The target is a cupin type-2 domain-containing protein from Myxococcia.

Target sequence: MGRAIIMHIDEAPWVRGGPKNEADYPDGGGQLVGDLEKGPWVHVNWLPGGLTAPAHSHDHDEVIYVLEGGFSMGRRKCGPGTVVYLEANTRYGFEVWPEGVRFLNIRQGLARYAEVGKEARNPYEDD

Starting binder sequence: MTIEEVIRELERKKAEFKKLAKAYREFGAKVEREVKGAGKKKAAALRKALKAMGIEHWRQGQDITRLQIRLLIMLKRKEAAEQ

All structures and binding effects described here are predicted by computation, and none has been measured.

What happens with tryptophan in place of the binder's Phe17 and arginine in place of its Lys76? Phe17, on the first helix, rests against the target's Pro26 and Asp27, while Lys76, on the second, forms salt bridges with the target's Asp35 and Glu37.

The predicted effect is strongly negative, and the starting sequence remains the working design. The mutant cannot be placed on the target with confidence, so there are no reliable contacts to show which change is responsible.

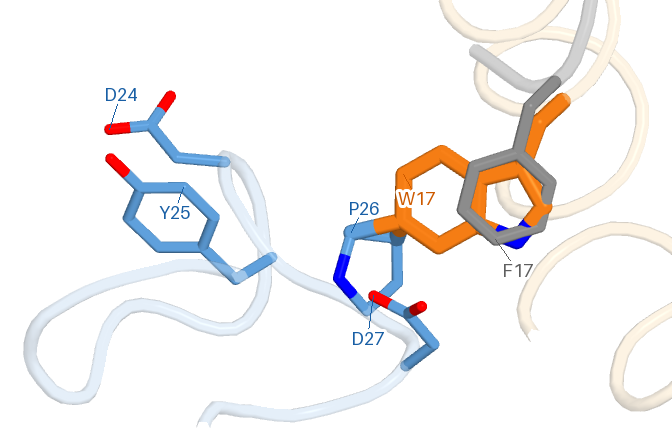
Tryptophan in place of Phe17 near the target's Pro26 and Asp27, with the old side chain gray, the new one orange and target residues blue. In every panel, a dashed line is a polar contact in that particular model; the text counts only contacts that most of the models share.

How does the binder fare with leucine in place of Phe17 and asparagine in place of Thr2, a loop residue that makes no lasting contact with the target?

This mutant outperforms the start in silico and becomes the working design. Asn2 also stays clear of the target. Leu17 keeps the contacts with Pro26 and Asp27, and the binder's Lys18 now reaches the target's Asp24 and Pro26. A smaller side chain may let the helix settle against this loop, though the two changes are not separated here.

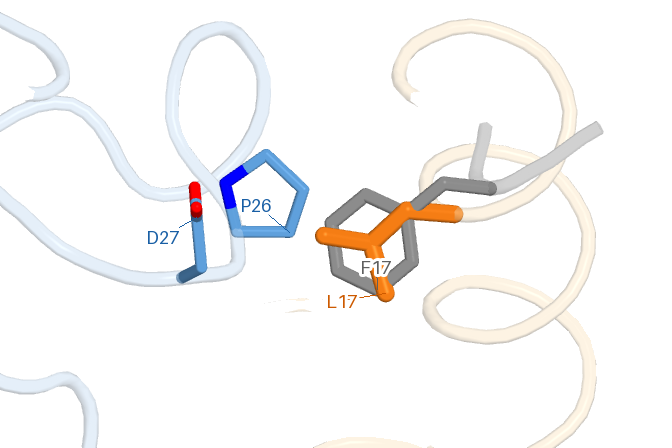
Leucine in place of Phe17, with the target's Pro26 and Asp27.

What about serine in place of Gly54 and arginine in place of Gln68, both on the second helix? Gly54 only grazes the target's Thr52, and Gln68 just brushes its Val15 and Arg16.

The predicted effect is positive, and both changes are carried forward. Ser54 hydrogen-bonds to the target's Thr52 and to the backbone of Gly50 and Thr52. Arg68 lies against Val15 and bonds to the backbone of Trp14. Both turn marginal contacts into hydrogen bonds, so either could account for the gain.

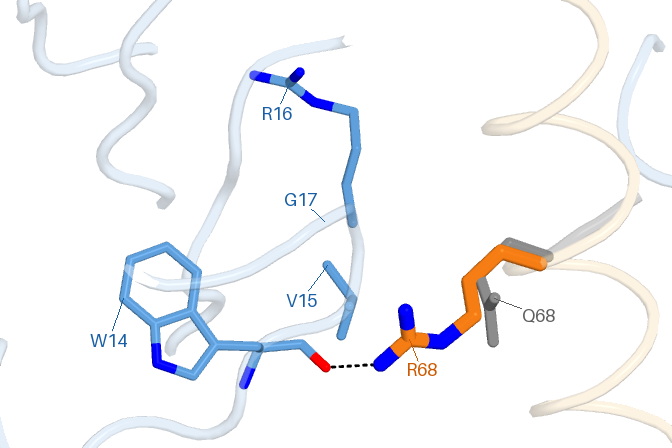
Arginine in place of Gln68, with the target's Trp14, Val15, Arg16 and Gly17.

What does phenylalanine do in place of Leu17, which sits against the target's Pro26 and Asp27?

In silico, the mutant underperforms the working design by a wide margin, so leucine stays. Phe17 touches the same residues, but the binder's Lys18 loses the target's Asp24 and Pro26, and Ser54 loses a hydrogen bond to Thr52. This single change suggests that the ring disturbs how the rest of the binder sits.

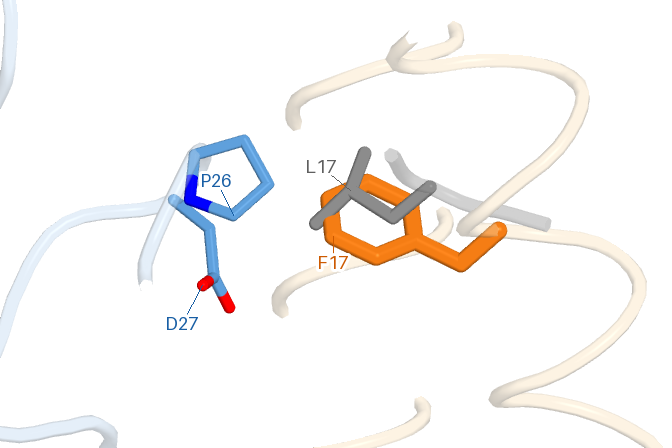
Phenylalanine in place of Leu17, with the target's Pro26 and Asp27.

How does tryptophan serve in place of Arg66, which leans on the target's Pro123 from the second helix?

The predicted effect is large and negative, and Arg66 is kept. Trp66 finds no stable contact and the binder shifts, breaking hydrogen bonds from its Ser54, Trp58 and Arg68 to the target's Gly50, Tyr113 and Trp14, respectively. A broad, rigid ring probably fits poorly where a flexible chain lay.

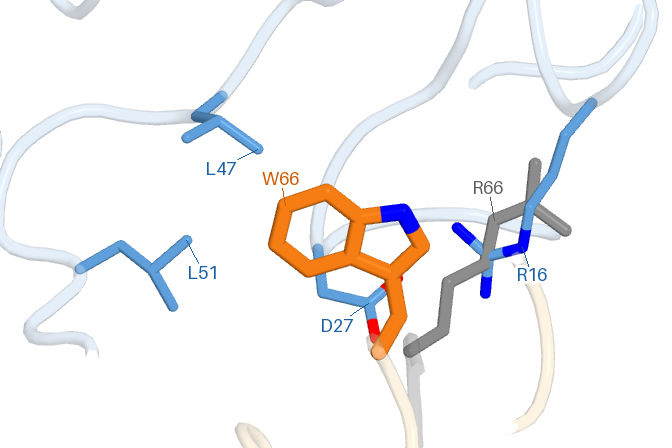
Tryptophan in place of Arg66, with the target's Arg16, Asp27, Leu47 and Leu51.

What follows from asparagine in place of Arg70 and aspartate in place of Ile73? Arg70 makes only glancing contact with the target's Asp126, while Ile73 packs against its Leu36 and Glu37.

The mutant badly underperforms in silico and is dropped. Neither new residue holds on to the target, and the binder moves. Aspartate may be repelled by Glu37 and offers little to Leu36, although Asn70 could share the blame.

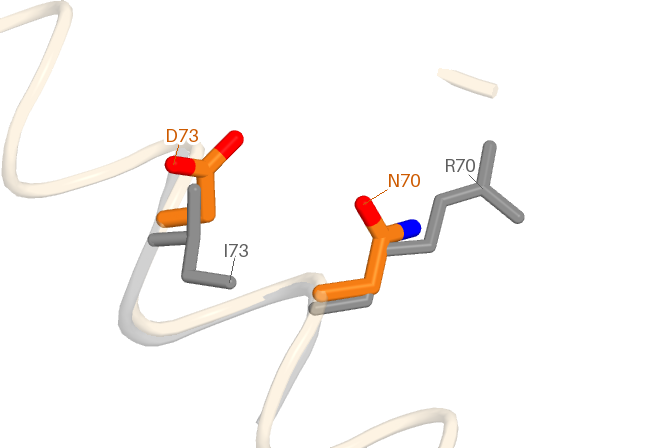
Asparagine in place of Arg70 and aspartate in place of Ile73, with no target residue drawn.

What if alanine stands in place of Leu17 and arginine in place of Ile73? Leu17 covers the target's Pro26 and Asp27, and Ile73 its Leu36 and Glu37.

The predicted effect is sharply negative, leaving the working design unchanged. Ala17 hardly reaches Pro26. Arg73 forms a salt bridge with Glu37, but the binder's Arg77 loses its own, and Leu72 comes off the target's Leu36. The mutant seems to give up nonpolar packing at both sites for a salt bridge that merely replaces another.

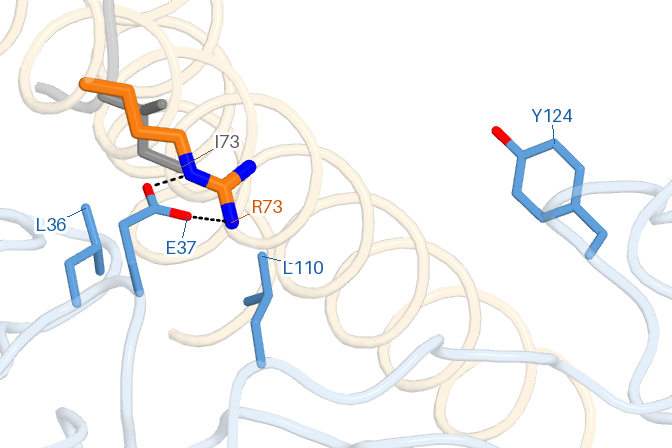
Arginine in place of Ile73, with the target's Leu36, Glu37, Leu110 and Tyr124.

How does the binder respond to leucine in place of Lys18 and glutamine in place of Ser54? Lys18 lies along the target's Asp24 and Pro26, and Ser54 hydrogen-bonds to its Gly50 and Thr52.

This mutant underperforms heavily in silico, and neither change is kept. Leu18 touches only Pro26. Gln54 still bonds to Thr52 but loses the backbone hydrogen bonds, and the binder's Tyr24, Trp58 and Arg59 lose polar links too. Glutamine may be too long for the gap, though its effect cannot be separated from the leucine's.

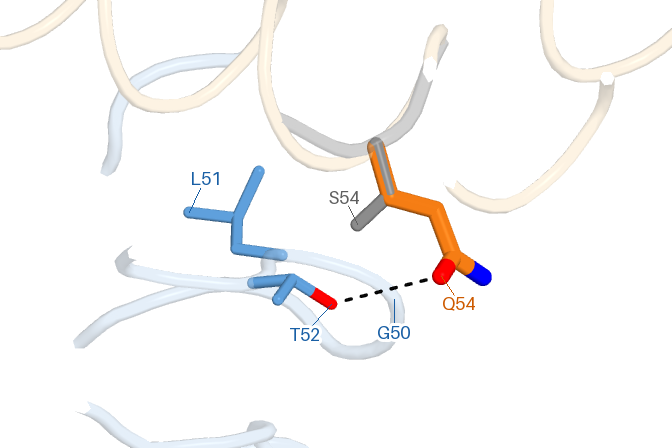
Glutamine in place of Ser54, with the target's Gly50, Leu51 and Thr52.

What comes of isoleucine in place of Arg66, which touches the target's Pro123, together with tyrosine in place of Ile73, which touches its Leu36 and Glu37?

The predicted effect is negative, and the working design stands. Ile66 packs against the target's Arg121 and Pro123. Tyr73 keeps the old contacts and adds hydrogen bonds to Tyr124 and the backbone of Leu36, while the binder's Ile69 leaves Leu36. The contacts look richer overall and do not explain the result.

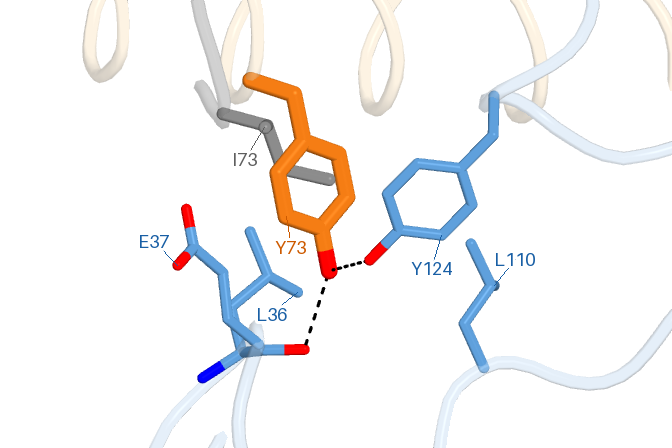
Tyrosine in place of Ile73, with the target's Leu36, Glu37, Leu110 and Tyr124.

What is the effect of lysine in place of Arg70, which skims the target's Asp126?

The mutant performs about the same in silico, so Arg70 stays. Lys70 makes a salt bridge with Asp126, but a charge pair near the target's chain end is probably exposed to water and worth little.

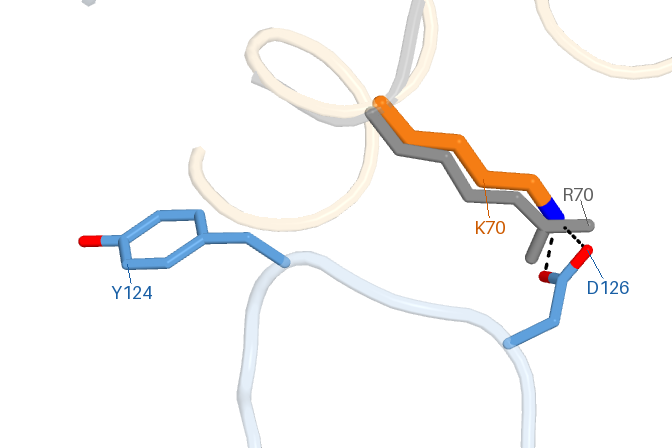
Lysine in place of Arg70, with the target's Tyr124 and Asp126.

How does tryptophan do in place of Tyr24, a first-helix residue that hydrogen-bonds to the backbone of the target's Gly50?

The predicted effect is positive, and Trp24 joins the working design. It gives up the hydrogen bond and packs against the target's Gly50 and Leu51. The binder's Arg25 now bonds to the backbone of Gly49, and its Ala21 and His57 close on Pro26. The broader ring likely covers this surface well enough to outweigh the lost bond.

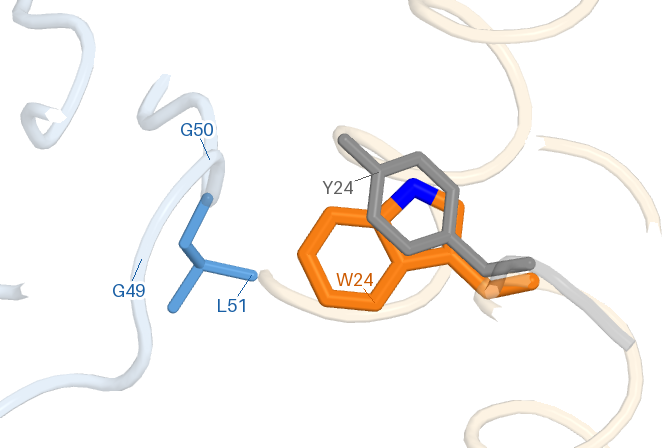
Tryptophan in place of Tyr24, with the target's Gly49, Gly50 and Leu51.

What happens with alanine in place of Ser54 and leucine in place of Arg68? Ser54 bonds to the target's Gly50 and Thr52, while Arg68 now bonds to the backbone of its Trp14 and Gly17 and lies across Val15 and Arg16.

In silico the mutant underperforms severely, and both changes are discarded. Ala54 only brushes the target, and Leu68 packs against the target's Arg16 and Tyr25. Neither side chain can form a hydrogen bond, which probably explains the loss, though each one's share is unknown.

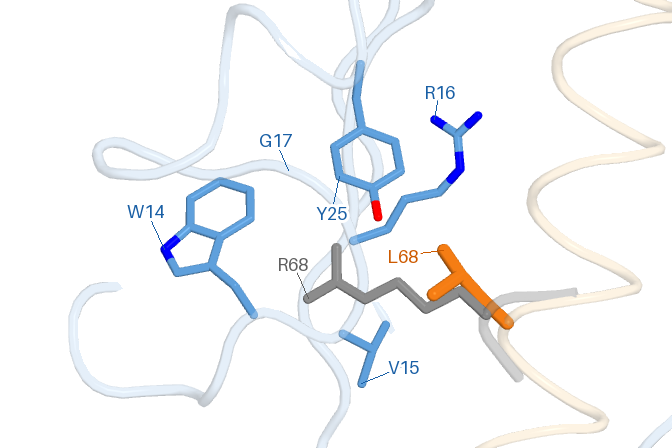
Leucine in place of Arg68, with the target's Trp14, Val15, Arg16, Gly17 and Tyr25.

What about glutamine in place of Trp58 and tyrosine in place of Arg66? From the second helix, Trp58 nestles among the target's Leu47, Leu51, Thr52, Ala53, Pro54 and Phe94 and hydrogen-bonds to Tyr113. Arg66 touches the target's Pro123 and now pairs with Asp127, close to the like-charged Arg121.

The predicted effect is strongly negative, so the working design holds. Gln58 reaches only Thr52 and Ala53. Tyr66 packs against Tyr113, Pro123 and Tyr124 but has no salt bridge. Leaving a largely nonpolar pocket underfilled is a plausible cause, with the lost charge perhaps adding to it.

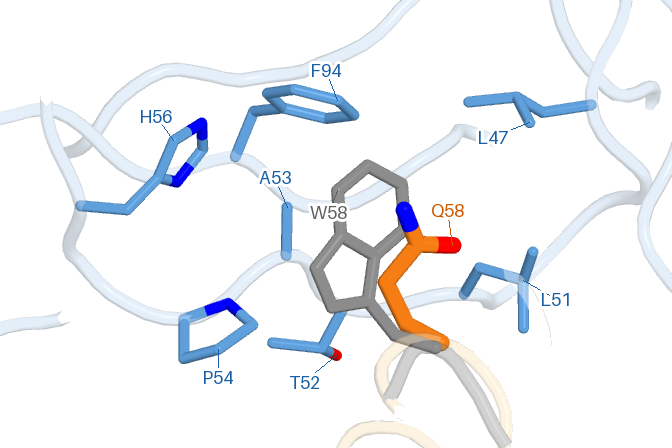
Glutamine in place of Trp58, with the target's Leu47, Leu51, Thr52, Ala53, Pro54 and Phe94.

What results from phenylalanine in place of Leu17, beside the target's Pro26 and Asp27, combined with leucine in place of Arg66, beside its Pro123 and Asp127?

The mutant greatly underperforms in silico and is set aside. Phe17 keeps the leucine's contacts, but the binder's Lys18 again loses the target's Asp24 and Pro26. Leu66 retains Pro123 without the salt bridge. Since phenylalanine alone was costly before, this says little about Leu66.

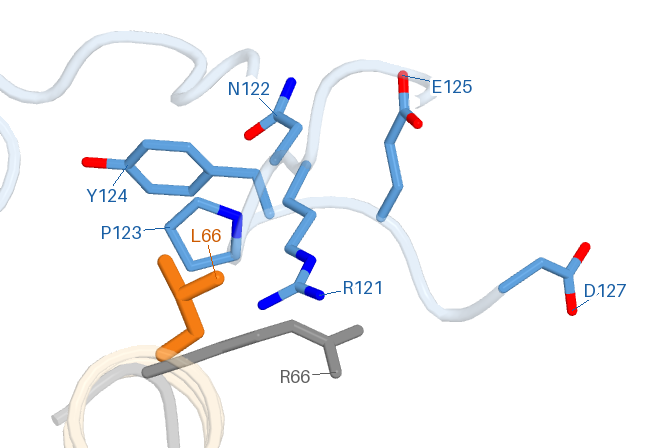
Leucine in place of Arg66, with the target's Arg121, Pro123, Tyr124 and Asp127.

How does the binder fare with leucine in place of Ser54, which bonds to the target's Gly50 and Thr52, and aspartate in place of Arg66, which pairs with its Asp127?

A large negative effect is predicted, and neither change is adopted. The binder shifts: Leu54 meets the target's Pro26, Asp27 and Leu51, Leu17 loses its hold on that loop, and Asp66 has no lasting contact. Bulk at position 54 or repulsion from the target's acidic tail could each drive the move.

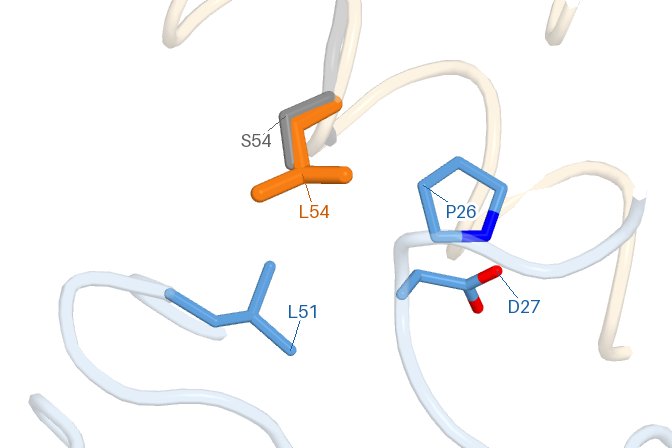
Leucine in place of Ser54, with the target's Pro26, Asp27 and Leu51.

What do isoleucine in place of Lys51 and tyrosine in place of Trp58 bring? Lys51, on the second helix, rests on the target's Thr52 and pairs with Glu95, while Trp58 fills the pocket by Leu47 and Phe94.

This mutant underperforms markedly in silico, and the working design is retained. Ile51 loses the salt bridge and scarcely touches Thr52. Tyr58 keeps the target's Thr52, Ala53, Pro54 and Phe94 but misses Leu47, Leu51 and the bond to Tyr113. The smaller ring, the lost charge or both may be responsible.

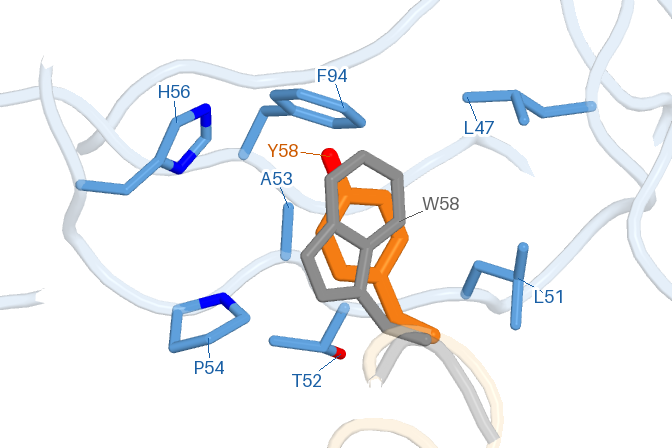
Tyrosine in place of Trp58, with the target's Leu47, Leu51, Thr52, Ala53, Pro54 and Phe94.

The best design overall carries Asn2, Leu17, Trp24, Ser54 and Arg68. It far outperforms the start in silico, and its interface is predicted with confidence.

Final binder sequence: MNIEEVIRELERKKAELKKLAKAWREFGAKVEREVKGAGKKKAAALRKALKAMSIEHWRQGQDITRLRIRLLIMLKRKEAAEQ

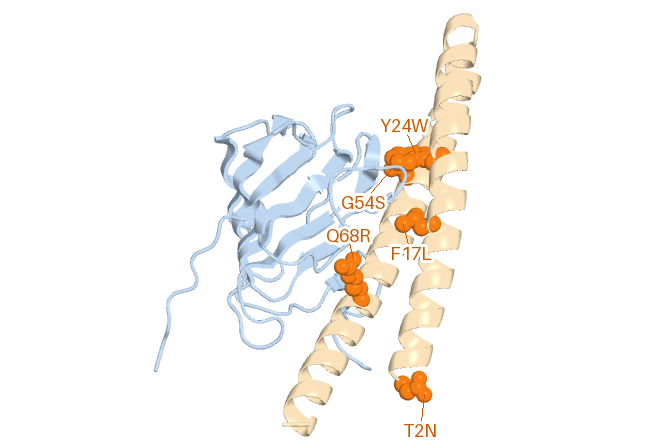
The final complex, with the target pale blue, the binder pale orange and side chains that differ from the start as orange spheres.

Against this target, the predictions favor leucine at binder position 17, against the target's Pro26 and Asp27, and tryptophan at 24, over Gly50 and Leu51. They also favor a small hydrogen-bonding serine at 54 and arginine at 68, both reaching target backbone, as well as tryptophan in the pocket at 58 and isoleucine at 73, against Leu36. These last four were only ever changed alongside another position, so their individual weights are less certain.

Around this core, the modelled interface pairs the binder's Arg25, Lys51, Arg59, Arg66, Lys76 and Arg77 with acidic target residues, while position 70 accepts lysine or arginine. The predictions argue most directly against phenylalanine at 17 and tryptophan at 66. More tentatively, they disfavor alanine or tryptophan at 17, larger or nonpolar residues at 54, smaller ones at 58, aspartate at 66 and charged residues at 73.